The target is a bacterial protein containing a peptidase M15C domain, and the sequence here may be just one domain of it. Its binding site combines strands with neighboring loops, and the binder is an antibody Fv.

Target: MNALLPAFRLALVLALEQANRETVGKFTNFYAWVIFETYRSQTRQDYLYAQGRTRPGSIVTHTKHSRHTERDAADIVWLDRKGRFHWDGPLVLWQILGHAARTYGLEWGGDWSSFVDLPHIQAKAREVP

Starting antibody: VH: EVQLVESGGGLVQPGGSLRLSCAASEFTYGLKIMSWVRQAPGKGLEWVSVINRNGKTYYADSVKGRFTISRDNSKNTLYLQMNSLRAEDTGVYYCARLYGNYLDYWGQGTLVTVSS VL: DIQMTQSPSSLSASVGDRVTITCQASQDISNKLNWYQQKPGKAPKLLIFDANNLHTGVPSRFSASGSGTDFTFTISSLQPEDIATYYCHQAPGDIMTFGQGTRLEIK

Predicted complex (target, then binder):
Amino acid sequence: MNALLPAFRLALVLALEQANRETVGKFTNFYAWVIFETYRSQTRQDYLYAQGRTRPGSIVTHTKHSRHTERDAADIVWLDRKGRFHWDGPLVLWQILGHAARTYGLEWGGDWSSFVDLPHIQAKAREVP
Amino acid sequence: EVQLVESGGGLVQPGGSLRLSCAASEFTYGLKIMSWVRQAPGKGLEWVSVINRNGKTYYADSVKGRFTISRDNSKNTLYLQMNSLRAEDTGVYYCARLYGNYLDYWGQGTLVTVSS
Amino acid sequence: DIQMTQSPSSLSASVGDRVTITCQASQDISNKLNWYQQKPGKAPKLLIFDANNLHTGVPSRFSASGSGTDFTFTISSLQPEDIATYYCHQAPGDIMTFGQGTRLEIK
């Protein structure tokens, strides 16, 4: 979470707050939308790796290549009331998440024109330092 | 960081079956959507199949009804069951990870030869 | 289905030359076109995604541009290690298609 760009992190937290608020009480087994995994962009990783090497500042990462994607991203899934993670569920449930993502300027993998990825949320623009 | 290794290729007669596997080196849910792509000897790349993270499957018209893509997330492994094989199915089969609309990691391929 | 017309089918050039490959889609695909390099006997490798974004680790002599239906891939100064076949690729409508490929050789 802290390794993500602050703007993406804030938008993601606000989107999840809205998604949780709008989903609670509408589905019997639903407990919460949760962040399952986060991905730092390679551009962001290269920027952090350069700190204390080719850029000024303290070294903040010791690896040039980490778990990453081309944009800051997160996988969002839902918990049931027994604490189990779910990738399933009706499309109308996932559309609440998608609406929240769009509200805060995020891209939702369920809106893709092909090979939709319902858990996927990412930054709309290339990450900047 | 992600390494993909295909296996299960070999020589088979027309009408036969093979099952391909693709193992990922990382045990994570960092693999988004997985794809099979094939290449006949001396020819270009041809898409075969996709499976998304919740198990929805997609197939090229040339393989529909004959091939079945599946995954086992607990083993971080992708499969392609190939039935009713034809000579035109001959080629190198690659697994690749789909991120959005592009394939960012590819395996080295496994050769399938369908010959009488 | 969207057809991809890639040209030329083969190309021979000298080290240091500027090389240009084109790809034309039969329908508007926005910026959703990607470029791959396949060296002889090797797996394909992503070079450029979403029309003009260099994948991590790809040398800056590679570039691409385009939107809609017409896309261009360029090597600004050809190097001996660039001997490969290059493919364009797109994935609209729950299918993927590749161009026919452009085989690049050094004179």

The site's strands include Phe36, Glu37, Tyr39, Arg44, Asp75 and His120, while its loops supply Trp87 and the stretch from Trp112 to Pro119. Antibody residues carry H: or L: for the heavy or light chain, numbered sequentially along each, and target residues have no prefix. All structures and binding effects described here come from computation, not experiment. Each candidate is made from, and compared with, the best design so far, called the template.

What does H:L31A/L:L54F do to the starting antibody? Computed binding goes up, and this candidate becomes the template. Neither leucine has a steady target contact. Now H:Ala31 in CDR-H1 rests against Trp87, while L:Phe54 in CDR-L2 lies against Arg44 and Asp46 and forms a backbone hydrogen bond with Arg44. The pose also shifts, giving H:Lys32 a salt bridge to Glu37, so the credit cannot be assigned to either edit.

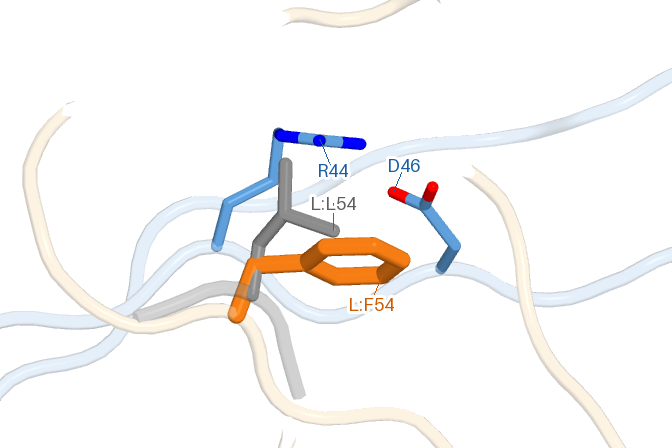
L:L54F near Arg44 and Asp46, with the old binder laid onto the new pose, the old side chain in gray, the new in orange and target residues in blue. Dashes in these pictures mark polar contacts in a single prediction; some don't hold up in repeat predictions, and the text doesn't count them.

How does L:N53K/L:F54N fare in CDR-L2? Computed binding goes down sharply. L:Lys53 touches Gln45 just as the asparagine did. L:Asn54 keeps the Arg44 contacts but lets go of Asp46, and L:Asn52 trades its hydrogen bonds with Asp46 for one with Gln45. A new positive charge near Arg44 may be unwelcome, though the two edits cannot be separated.

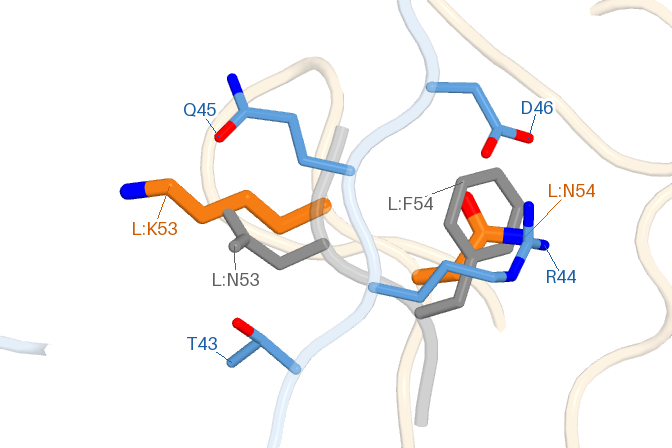
L:N53K and L:F54N beside Thr43, Arg44, Gln45 and Asp46.

What about H:L98R/L:F49V? Computed binding goes down steeply, and the antibody can no longer be placed reliably. In the template, H:Leu98 of CDR-H3 sits against Phe115, and framework residue L:Phe49 against Thr43. Putting a charge into a hydrophobic contact and shrinking an aromatic side chain are both plausible causes.

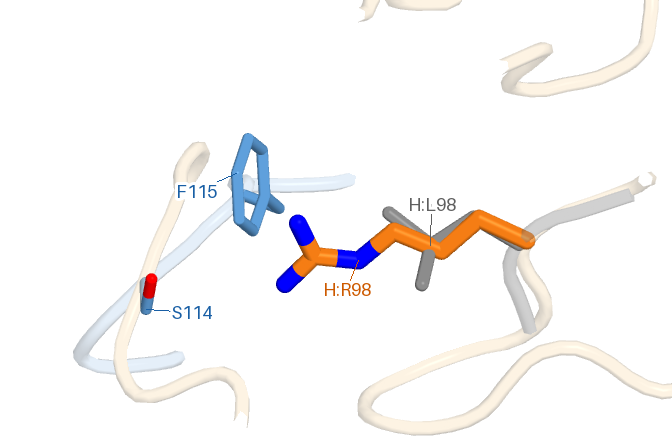
H:L98R near Ser114 and Phe115, overlaid on the template's pose.

Next, what happens with H:A31F/H:T57P? Again computed binding goes down a long way, leaving the pose uncertain. H:Ala31 lies against Trp87, where a phenyl ring may not fit. H:Thr57 has no lasting target contact, but proline could distort the CDR-H2 backbone.

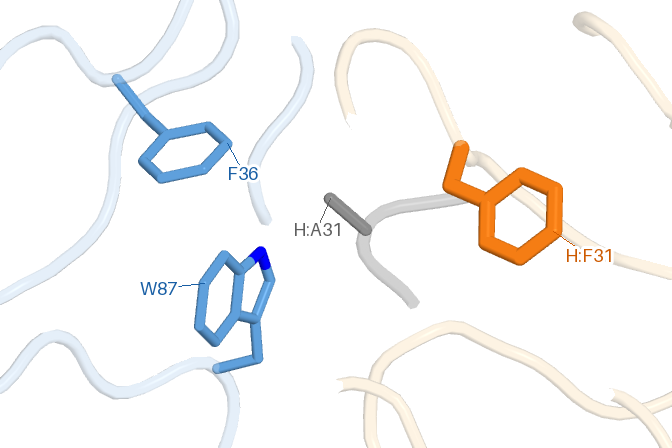
H:A31F near Phe36 and Trp87, overlaid on the template's pose.

What comes of H:G30Q alone? Computed binding goes up, and the edit joins the template. Glycine makes no consistent contact from this CDR-H1 position, whereas H:Gln30 reaches Trp87. Glutamine's methylenes and flat amide can lie along an indole ring, which probably explains the gain.

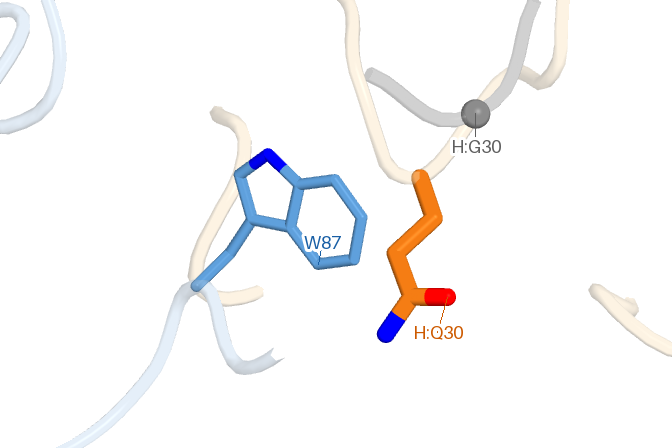
H:G30Q beside Trp87.

Does H:R53K, a swap of one positive side chain for another, matter? It does: computed binding goes up, and the lysine is carried forward. Like the arginine, H:Lys53 in CDR-H2 forms salt bridges with Asp75 and Asp117 and touches Trp87 and Pro119, but it also nestles against Asp117. Its smaller tip may fit better among these residues. Elsewhere, L:Gly93 gains a backbone hydrogen bond to Ser114, while the light chain loses hydrogen bonds to Asp46 and Arg44.

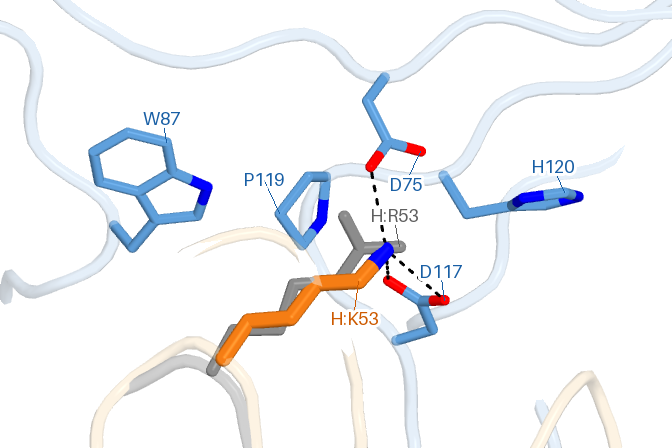
H:R53K among Asp75, Trp87, Asp117, Pro119 and His120.

Where does H:I33F/L:D94N lead? Computed binding goes down heavily. H:Phe33 keeps the isoleucine's contact with Asp117 and adds Phe115, and L:Asn94 in CDR-L3 preserves the aspartate's hydrogen bonds to Ser114 and Phe115. However, the pose moves, and H:Gln30 and H:Ala31 both leave Trp87, which new salt bridges apparently fail to offset. The larger ring may displace CDR-H1, but the lost charge could also matter.

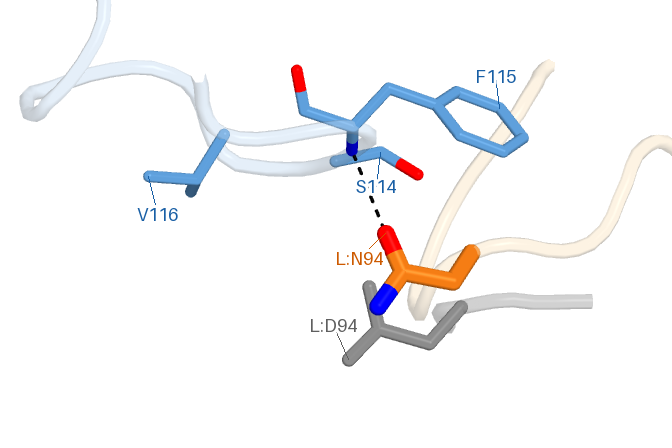
L:D94N beside Ser114, Phe115 and Val116.

And L:D94I by itself? Computed binding goes down drastically, with no dependable placement of the antibody. L:Asp94 bonds to Ser114 through its own backbone and to the Phe115 backbone through its side chain. Isoleucine cannot make the latter bond, and its branched hydrophobic bulk probably suits this polar spot poorly.

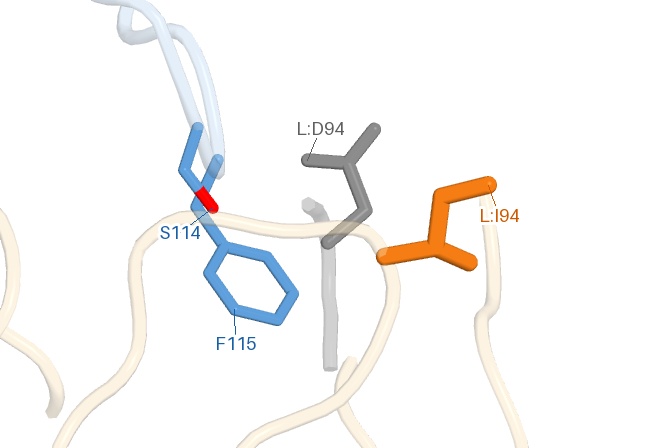
L:D94I near Ser114 and Phe115, overlaid on the template's pose.

What is the effect of H:I33T/H:N52P? It sends computed binding far down. The smaller H:Thr33 only grazes Asp117, and H:Pro52 loses the asparagine's hydrogen bond to the Val116 backbone. The pose shifts and H:Lys53 comes away from Trp87, although H:Asn54 finds that residue's backbone. Both edits loosen contacts with the same target loop, so either could be responsible.

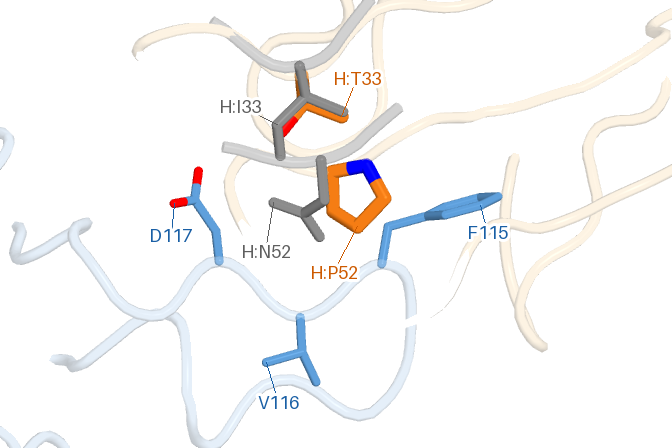
H:I33T and H:N52P beside Phe115, Val116 and Asp117.

Back in CDR-L2, what does L:N53S/L:T56H bring? Computed binding stays about level, and the template stands. L:Asn53 has no steady contact by this stage, and serine merely brushes Thr43, Arg44 and Gln45. L:His56 gives up the threonine's faint touch on Gln42, while L:Asn52 regains its hydrogen bonds with Asp46. These peripheral contacts seem to carry little weight.

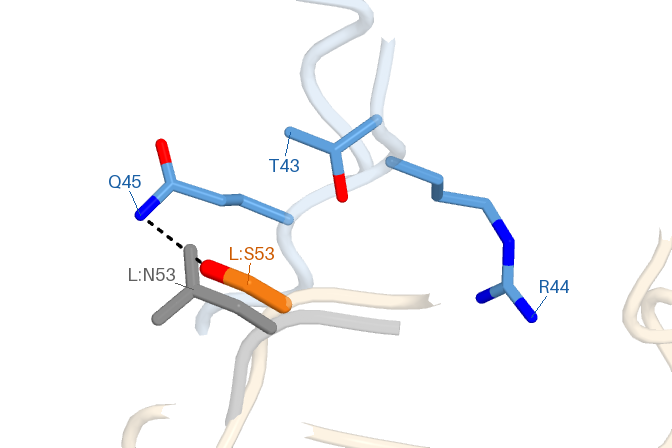
L:N53S beside Thr43, Arg44 and Gln45.

What if L:D94G removes a side chain entirely? Computed binding goes down, though less than with isoleucine. L:Gly94 only skims Ser113, Ser114 and Phe115, without the aspartate's hydrogen bonds. As the pose shifts, L:Ala91 and L:Gly93 lose their bonds to Ser114, and L:Lys32 approaches the like-charged Arg71. The aspartate therefore seems to help hold CDR-L3 against the target loop.

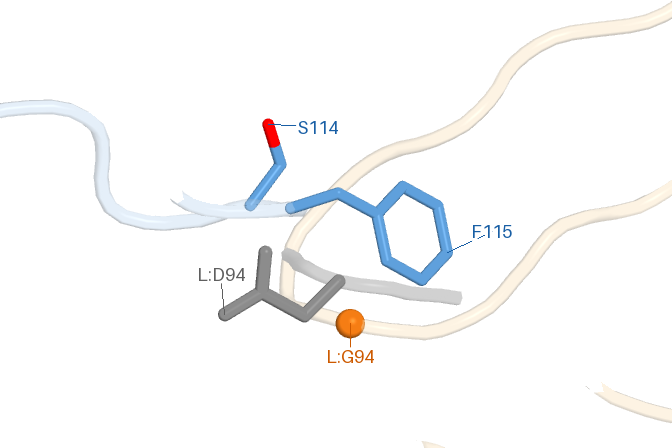
L:D94G near Ser114 and Phe115, with the old binder laid onto the new pose.

How does the neighboring edit L:I95W turn out? Computed binding goes down by a wide margin. Isoleucine hardly reaches Phe115, whereas L:Trp95 presses against it and makes a backbone hydrogen bond to Ser114. Meanwhile, L:Ala91 loses its contact with Phe115, and L:Asp94 its hydrogen bond to that residue. The bulky ring appears to gain its contacts at the expense of more valuable ones.

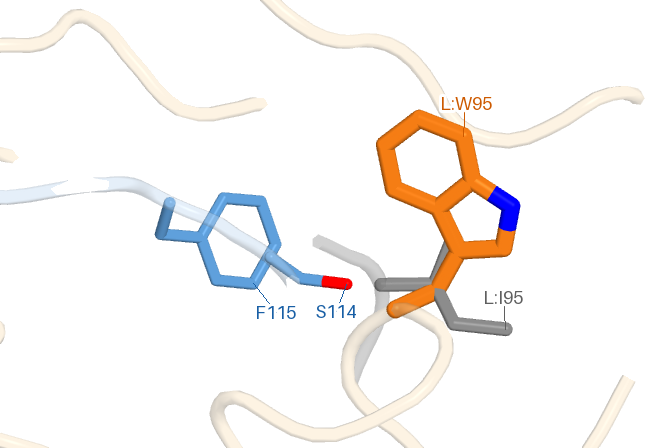
L:I95W near Ser114 and Phe115, with the old binder laid onto the new pose.

What does H:A31G change? Computed binding is essentially unchanged, so alanine stays. Its methyl group meets Phe36 and Trp87, while glycine comes only lightly against Asp75 and Trp87. The methyl itself seems to contribute little, and being small may be what matters here.

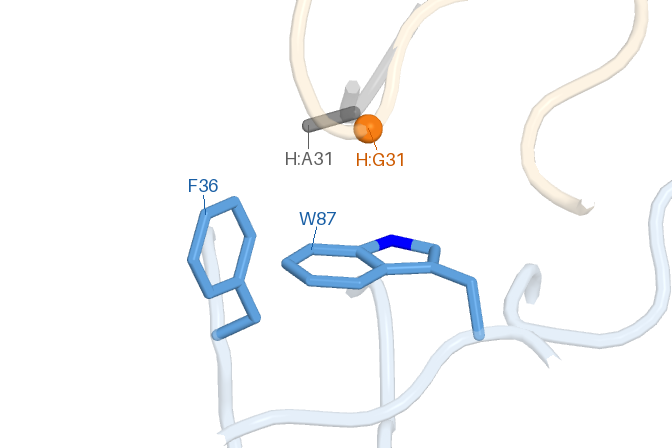
H:A31G beside Phe36 and Trp87.

How does CDR-H3 respond to H:L98M/H:Y99R? Computed binding goes down. H:Met98 keeps the leucine's contact with Phe115, but H:Arg99 exchanges the tyrosine's contacts with Tyr39 and His120 for Thr69 and a salt bridge to Glu70. The pose moves, parting H:Ala31 from Trp87 and H:Lys32 from Glu37. The new salt bridge apparently does not repay these losses, although neither edit is tested alone.

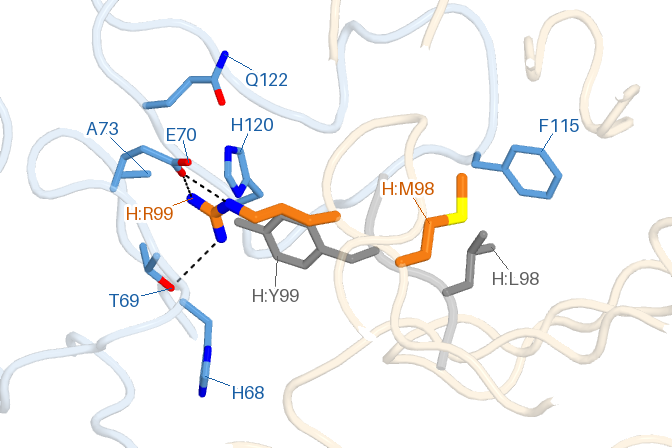
H:L98M and H:Y99R with Thr69, Glu70, Phe115 and His120.

What happens when L:F54L restores the original leucine? Computed binding holds roughly steady, and the template keeps phenylalanine. The ring's contact with Arg44 disappears and the pose shifts, at no clear cost. This suggests that the earlier gain from H:L31A/L:L54F owes more to the heavy-chain edit, though the template has changed since then.

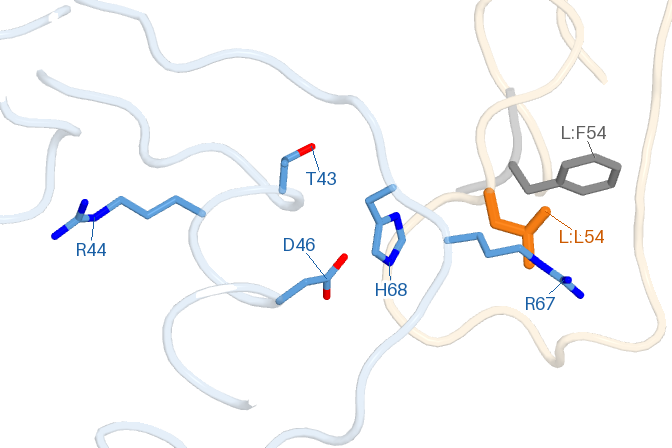
L:F54L near Thr43, Arg44, Asp46, Arg67 and His68.

The best design overall carries H:G30Q/H:L31A/H:R53K/L:L54F. Its computed binding is far above that of the start, and its interface is predicted with confidence.

Final antibody: VH: EVQLVESGGGLVQPGGSLRLSCAASEFTYQAKIMSWVRQAPGKGLEWVSVINKNGKTYYADSVKGRFTISRDNSKNTLYLQMNSLRAEDTGVYYCARLYGNYLDYWGQGTLVTVSS VL: DIQMTQSPSSLSASVGDRVTITCQASQDISNKLNWYQQKPGKAPKLLIFDANNFHTGVPSRFSASGSGTDFTFTISSLQPEDIATYYCHQAPGDIMTFGQGTRLEIK

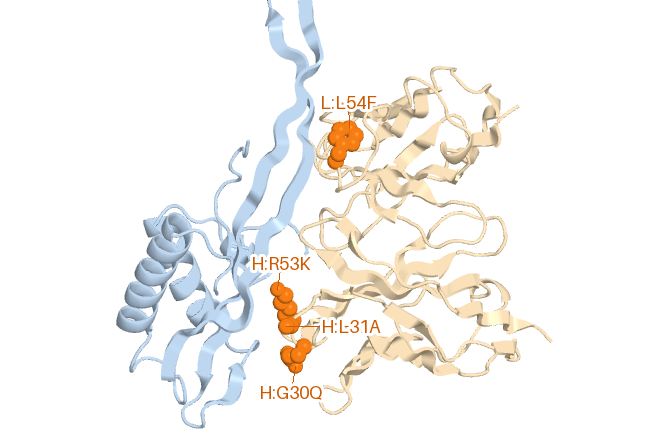
The whole final complex, with the target in pale blue, the binder in pale orange and side chains that differ from the start as orange spheres.

For this target, the predictions favor a close fit around the loop from Ser114 to Pro119. Phe115 is surrounded by the hydrophobic side chains of H:Val50, H:Tyr58, H:Leu98, L:Ala91 and L:Met96, while H:Ile33 lies against Asp117. The loop's polar groups take hydrogen bonds from CDR-L3 and H:Asn52, with aspartate preferred at L:94.

The acidic residues are matched by positive side chains: lysine is favored over arginine at H:53 for Asp75 and Asp117, and H:Lys32 pairs with Glu37. Trp87 suits glutamine at H:30 and a small residue at H:31, while the aromatic H:Tyr99 covers Tyr39 and His120.

The predictions argue against isoleucine or glycine at L:94 and tryptophan at L:95. Arginine in CDR-H3, proline in CDR-H2, rings at H:31 or H:33 and lysine at L:53 are also suspect, though each appears only in a paired edit. CDR-L2 tolerates some changes, but near Phe115 an added contact is not worth disturbing those already in place.